# Side-chain replacements in a nanobody against an ACT domain-containing protein

The starting design is a 122-residue nanobody (VHH) modelled against an ACT domain-containing protein from Steroidobacteraceae. All structures and binding effects here are model predictions, not experimental findings.

Target: MQVGNAAALRLKAVVEADPGALVRVLQFFQARNLIPRSVASERLGDEYLQIQIELDPTELADDGFRIVVSKINELPIVLAAVACD

Starting design: QVQLVESGGGLVQAGGSLRLSCAASGRDVSSYNSGWFRQAPGKERDIVAAITRGNEFTYYADSVKGRFTISRDNAKNTVYLQMNSLKPEDTAVYYCNAKYPLGDGNRIYRSWGQGTQVTVSS

In silico complex, binder last:
């Protein structure tokens, strides 16, 4: 079984550029006992932080990724989070 | 602080188009981030599209990319969702929302509309 070669589940979240924003997003994963495969953040213009998150599909139940994307959109600091390829 | 009213929903055959409107009062639409969400019975409310204030970055769920377009008209204080090539799977109540920071700190104000039903028949 080649777990390390499985296609990753990716999402992109956009938040206001604030020093605490990345921490708040990471706390969401901590609360769900999820360890992202990768996390990358970058400024998007002067006002926003874009956070790209890769999750391991072997750690999610059926529909788990869809639920994660839905729930992260409920965080106050998240302006939008969408699945991406 | 901001009041949102959705309109433009209805019954449409698959392959058809609808334009949803989210009229705002109490705050300029240019000063906040807007989103469209949808909720089918028994499911979570899922993001459909979003548009940021200022620089007008747009974001779409994979399931609607290429078919739906979010836009903002500052003069009419309204956000739109143009929905083309509609499918039965698009059937849901559509909600718009507004998100904006409250001055300083971590507080974000959120406001939701009442929703407008979109039903796509095959």
């Amino acid at each position: 079984m080649q777990v390390g070669n499985a296609a990753a589940l990716r999402l992109k979240a956009v938040v206001e550029a604030d020093p605490g924003a990345l921490v708040r997003v990471l706390q969401f994963f901590q609360a769900r006992n999820l360890i992202p495969r990768s996390v990358a953040s970058e400024r998007l213009g002067d006002e926003y932080l874009q956070i790209q998150i890769e999750l391991d599909p072997t750690e999610l139940a059926d529909d788990g990724f869809r639920i994660v994307v839905s729930k992260i959109n409920e965080l106050p600091i998240v302006l939008a989070a969408v699945a991406c390829d | 602080q901001v009041q949102l009213v959705e309109s433009g929903g209805g019954l449409v055959q698959a392959g058809g188009s609808l334009r949803l409107s989210c009229a705002a009062s109490g705050r300029d639409v240019s000063s906040y981030n807007s989103g469209w969400f949808r909720q089918a019975p028994g499911k979570e409310r899922d993001i459909v599209a979003a548009i940021t204030r200022g620089n007008e970055f747009t974001y779409y769920a994979d399931s609607v990319k290429g078919r739906f377009t979010i836009s903002r008209d500052n003069a009419k204080n309204t956000v739109y969702l143009q929905m083309n090539s509609l499918k039965p799977e698009d059937t849901a109540v559509y909600y718009c929302n507004a998100k904006y920071p409250l001055g300083d700190g971590n507080r974000i104000y959120r406001s939701w509309g009442q929703g407008t039903q979109v039903t796509v028949s095959s």

Residues are numbered sequentially along each chain, not by an antibody scheme. The nanobody's framework lies against a target helix, where binder Asp46 pairs with target Arg66. CDR2 covers the target's strands around Val14 and Tyr48, while CDR1 meets target Leu79. From CDR3, Lys99 hydrogen-bonds to the target backbone at Asn73 and Val78.

Each mutant is built from, and compared with, the best design so far, called the working design. Replacements always refer to the binder.

## 1. G54K + N55D + R110Q

Provided G54K + N55D + R110Q is present, the binder's hold on the target is predicted to tighten. In CDR2, where glycine made no lasting contact, Lys54 forms a salt bridge with target Glu47 and a backbone hydrogen bond with target Tyr48. Asp55 only grazes target Gly45. In CDR3, Gln110 keeps arginine's bond to the target's Glu74 backbone and adds contact with Pro76.

A positive charge plausibly suits this acidic target loop, but the replacements cannot be credited separately. All three enter the working design.

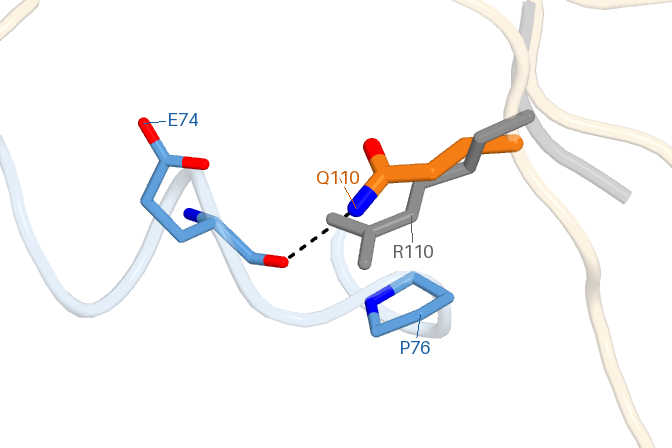
R110Q beside target Glu74 and Pro76, with the old side chain gray, the new one orange and target residues blue. These views use one predicted model apiece and draw its polar contacts as dashes; the discussion ignores those that don't recur across predictions.

## 2. R53N + Y59R + K99D

The R53N + Y59R + K99D mutant should, by prediction, bind far less avidly than the working design. The model cannot place it reliably. Asparagine cannot reproduce Arg53's salt bridges to target Glu16 and Glu47, and Asp99 puts a negative charge where lysine donated hydrogen bonds to backbone carbonyls. Either could be costly, and the effect of replacing Tyr59 is not separable.

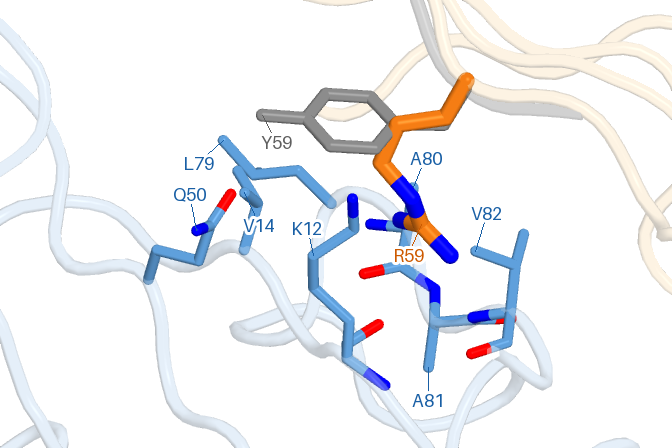
Y59R laid onto the earlier pose, near target Lys12, Val14 and Val82.

## 3. T52I

If we introduce T52I, we expect much looser binding. Ile52 in CDR2 keeps threonine's contact with target Tyr48 and also reaches Leu79. However, binder Asn33 loses its hydrogen bond to target Glu16, and binder Arg53 its backbone bond to target Tyr48. The extra bulk probably disturbs these polar neighbours.

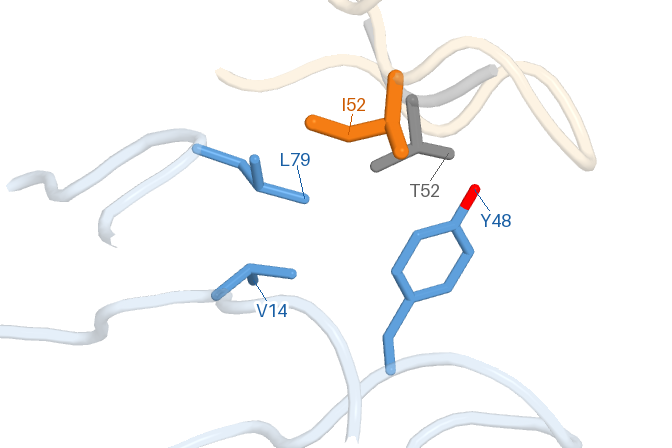
T52I among target Val14, Tyr48 and Leu79.

## 4. N33I + Y59H + I108V

With N33I + Y59H + I108V, the predicted hold loosens sharply, and no dependable pose emerges. Isoleucine cannot supply Asn33's hydrogen bond to target Glu16. The other replacements shrink side chains that lay against the target's strands and its Pro76–Ile77 loop. The damage cannot be apportioned.

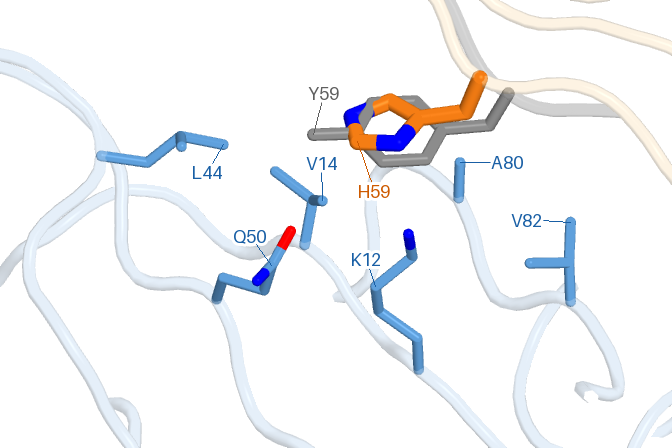
Y59H near target Lys12, Val14, Ala80 and Val82.

## 5. Y59Q

The Y59Q mutant is predicted to bind about as well as the working design. Gln59 in CDR2 gives up tyrosine's contact with target Lys12, but still covers Val14, Ala80 and Val82 and hydrogen-bonds to the Ala80 backbone. The ring appears dispensable, though with no clear gain, Tyr59 stays.

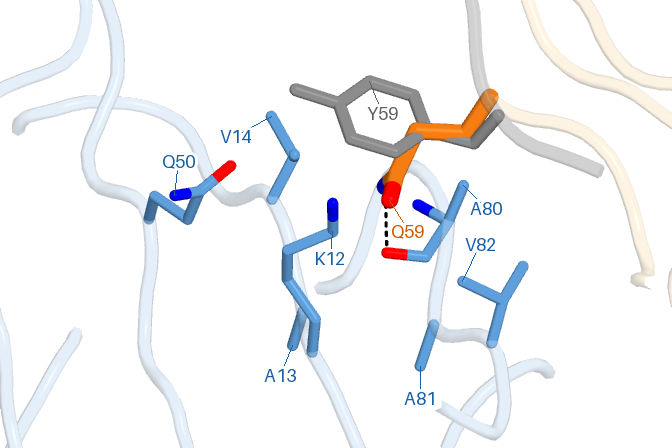
Y59Q against target Val14, Ala80 and Val82.

## 6. N33V

If we introduce N33V, the model shows much looser binding. Val33 in CDR1 still touches target Leu79 but cannot hydrogen-bond to Glu16. A branched, nonpolar group seems ill suited to a site beside that carboxylate.

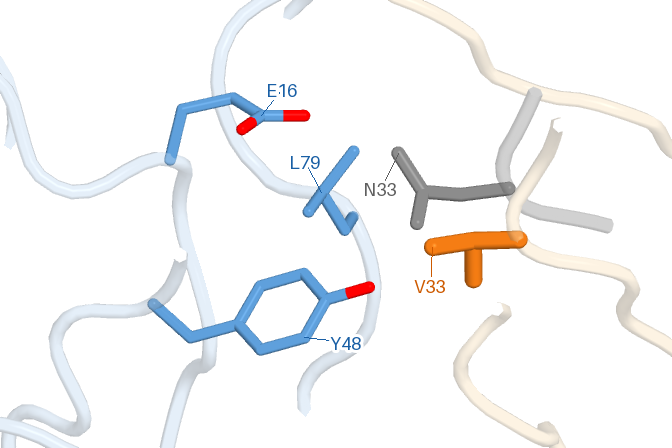
N33V with target Glu16, Tyr48 and Leu79.

## 7. T52V + K54E + Q110R

Provided T52V + K54E + Q110R is present, the hold is expected to loosen greatly. The model finds no trustworthy arrangement. Glu54 reverses the charge facing target Glu47, so repulsion is a reasonable suspect. However, Val52 also removes a hydroxyl beside target Tyr48, and Arg110 restores the starting residue, so the cause remains open.

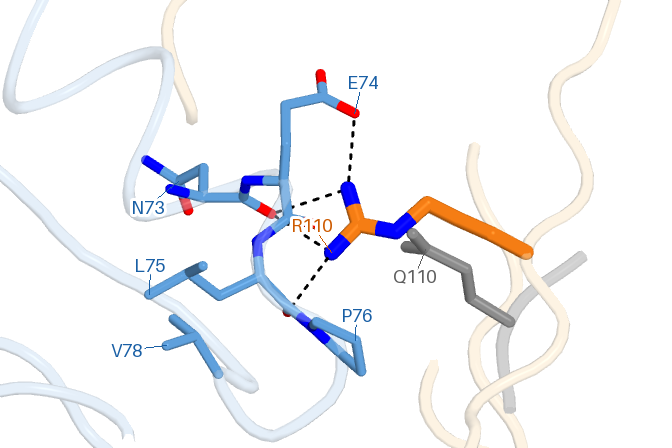
Q110R near target Glu74 and Pro76.

## 8. K99M

The K99M mutant should bind far less avidly in the model, which no longer settles on a pose. Lys99 bonded to the target backbone at Asn73, Leu75 and Val78 while lying against Pro76 and Leu79. Methionine offers a similar length without the ammonium group. This suggests that the charged, hydrogen-bonding tip anchors CDR3.

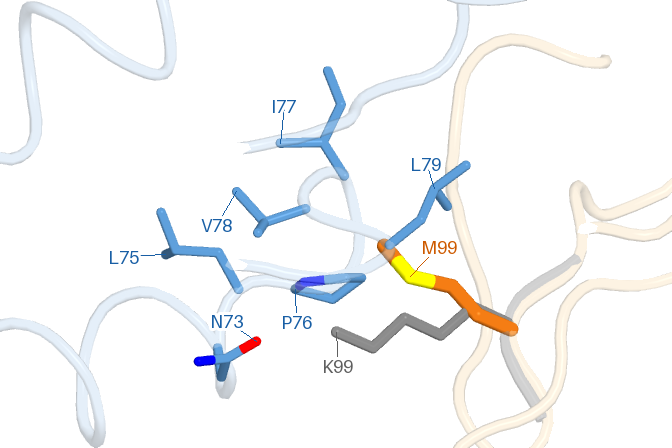
K99M laid onto the earlier pose, near target Asn73, Leu75 and Val78.

## 9. P101R

If we introduce P101R, we expect tighter binding. Pro101 in CDR3 had no persistent target contact, whereas Arg101 forms salt bridges with target Glu16 and Asp18. Its long, positive side chain apparently exploits an acidic patch that proline could not reach. P101R joins the working design.

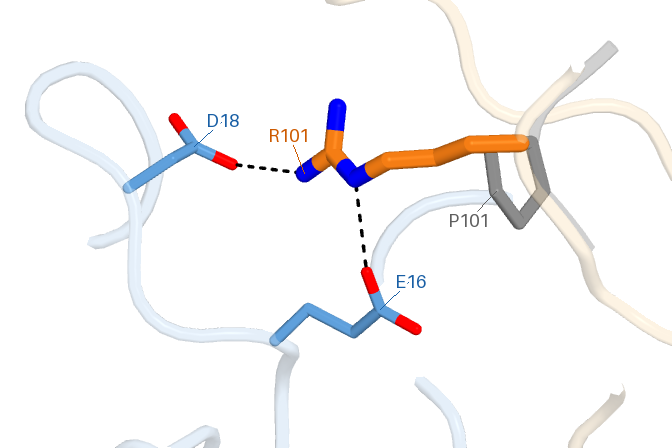
P101R with target Glu16 and Asp18.

## 10. F57S

With F57S, the predicted hold loosens. Phe57 in CDR2 rested against target Leu44 and Tyr48, and Ser57 keeps neither contact. The likely cost is the loss of hydrophobic packing.

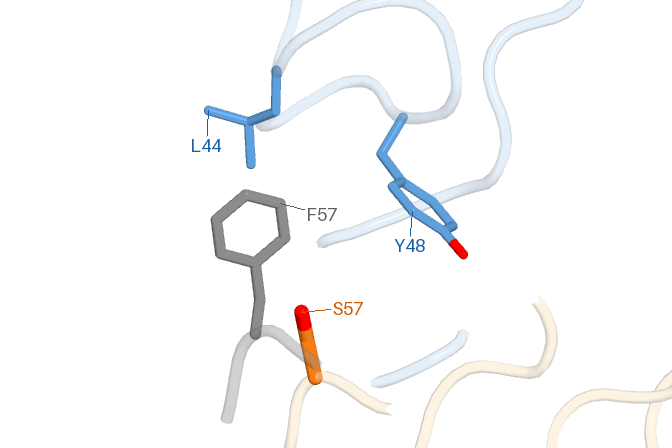
F57S beside target Leu44 and Tyr48.

## 11. N33Q

The N33Q mutant is expected to bind less avidly than the working design. Asn33 now hydrogen-bonds to both target Glu16 and Tyr48, but Gln33 retains only the contact with Leu79. The amide is the same, so the extra methylene probably carries it out of position.

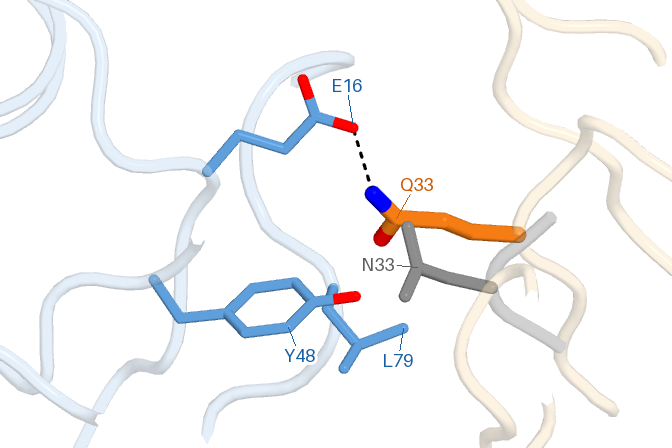
N33Q with target Glu16, Tyr48 and Leu79.

## 12. Y59S

If we introduce Y59S, predicted binding stays about level. Ser59 only brushes target Val14, Ala80 and Val82, and lacks tyrosine's hydrogen bond to target Gln50. Tyrosine's broad contact evidently contributes less than it appears to. The working design is unchanged.

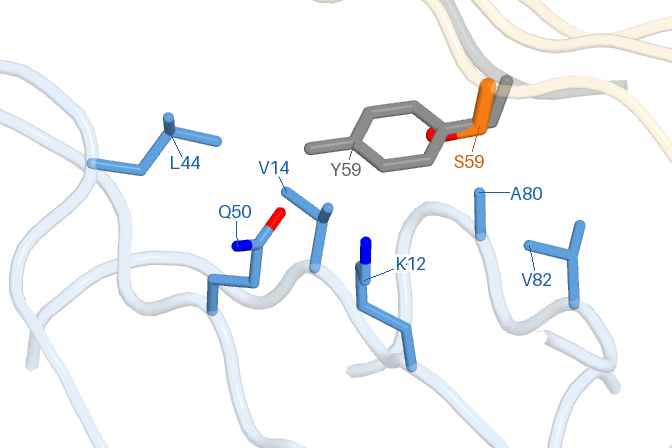
Y59S near target Val14, Gln50, Ala80 and Val82.

## 13. Y59F

Provided Y59F is present, the modelled hold remains much the same. Without the hydroxyl, the bond to target Gln50 disappears, and the ring lies against target Val14, Leu79 and Ala80. That bond again seems optional, and Tyr59 is retained.

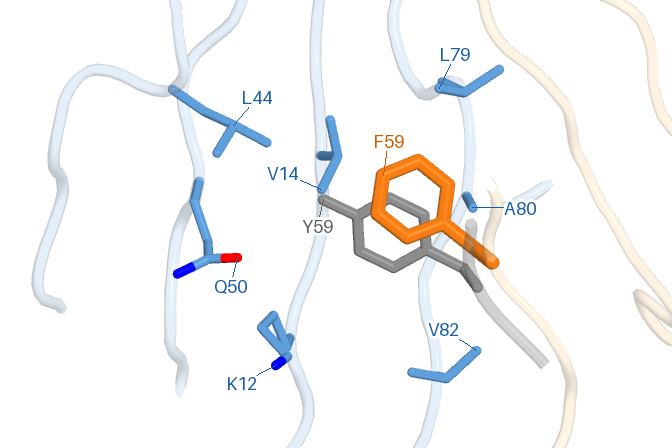
Y59F near target Val14, Gln50, Leu79 and Ala80.

## 14. N33K + Y59G + K99T

The N33K + Y59G + K99T mutant is predicted to bind far less avidly, and its placement is uncertain. Threonine is probably too short to reach the target backbone as Lys99 does. Yet Lys33 also lengthens a sensitive side chain and Gly59 removes one, so no single replacement can be blamed.

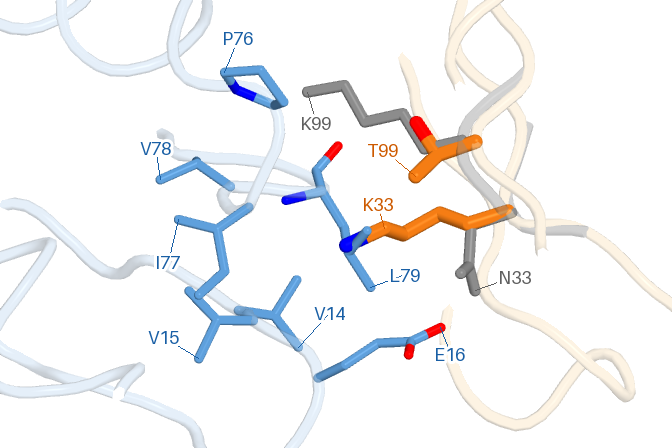
N33K and K99T laid onto the earlier pose, near target Glu16, Val78 and Leu79.

## 15. N33L

If we introduce N33L, we expect much looser binding. Leu33 touches target Leu79 but loses asparagine's bonds to Glu16 and Tyr48, and binder Arg101 loses its salt bridge to target Asp18. Leucine resembles asparagine in shape, so nonpolar bulk in this polar cluster is the likely problem.

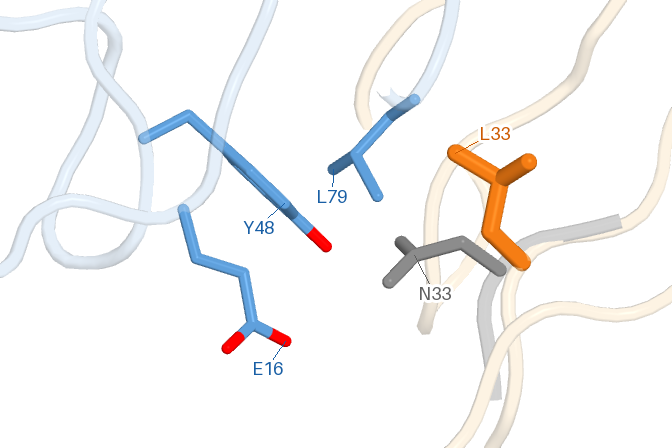
N33L with target Glu16, Tyr48 and Leu79.

## 16. N33G + F57Y + Y59R

With N33G + F57Y + Y59R, the predicted hold is roughly unchanged. Gly33 forfeits both of asparagine's hydrogen bonds. Tyr57 keeps contact with target Leu44 but not Tyr48, while Arg59 meets target Val14 and bonds to Gln50.

Asn33's bonds are therefore not indispensable in every setting. An empty space may be tolerated better than an ill-fitting side chain, or the other replacements may compensate. None is carried forward.

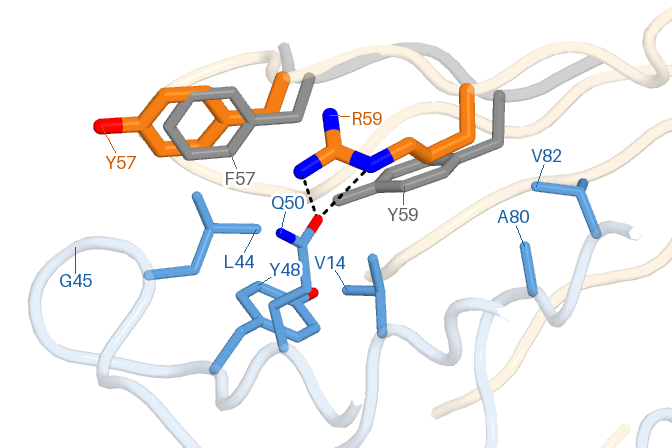
Y59R and F57Y near target Val14, Leu44, Tyr48 and Gln50.

## 17. N33H + F57A + K99I

The N33H + F57A + K99I mutant should, by prediction, bind far less avidly than the working design. His33 preserves a hydrogen bond to target Glu16, but Ala57 loses touch with the target. Ile99 contacts only target Leu79 and makes no backbone bonds. These losses echo F57S and K99M, although their shares are unresolved.

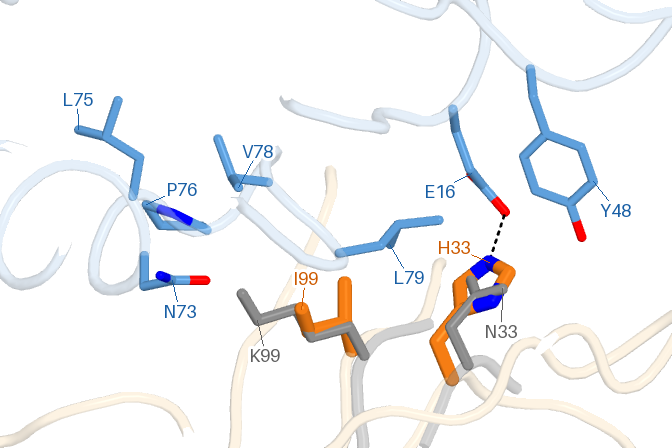
K99I and N33H near target Glu16, Tyr48, Val78 and Leu79.

## What the target favors

The best design carries G54K + N55D + P101R + R110Q. It is predicted to bind far better than the starting design, with moderate confidence in the modelled interface.

Final design: QVQLVESGGGLVQAGGSLRLSCAASGRDVSSYNSGWFRQAPGKERDIVAAITRKDEFTYYADSVKGRFTISRDNAKNTVYLQMNSLKPEDTAVYYCNAKYRLGDGNRIYQSWGQGTQVTVSS

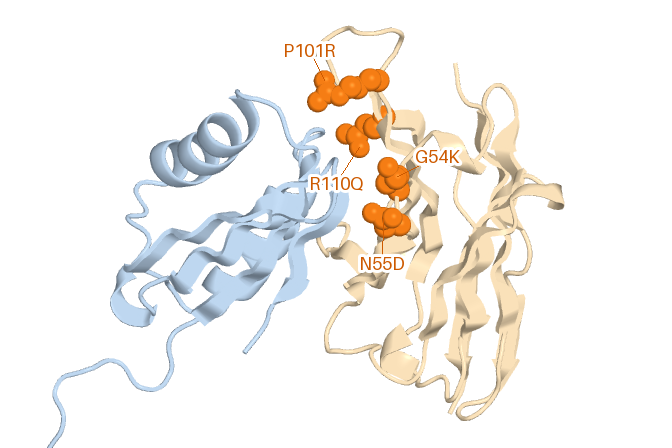
The final complex, with the target pale blue, the binder pale orange and side chains that differ from the start as orange spheres.

The predictions favor positive binder side chains facing the target's acidic residues. Arg101 pairs with target Glu16 and Asp18, and Arg53 with Glu16 and Glu47, although only Arg101 is tested alone. Lys54, Asp55 and Gln110 are supported only as a group.

Binder position 99 favors lysine, whose tip bonds to the target backbone at Leu75 and Val78. Position 33 favors the compact amide of asparagine, position 52 threonine over the bulkier isoleucine, and position 57 an aromatic ring against target Leu44. Position 59 is permissive, accepting glutamine, serine or phenylalanine. The framework contacts with the target helix remain untested.

The changes to avoid, according to the predictions, are removing the charge at 99, placing nonpolar bulk or a longer amide at 33, crowding 52 and stripping the ring from 57.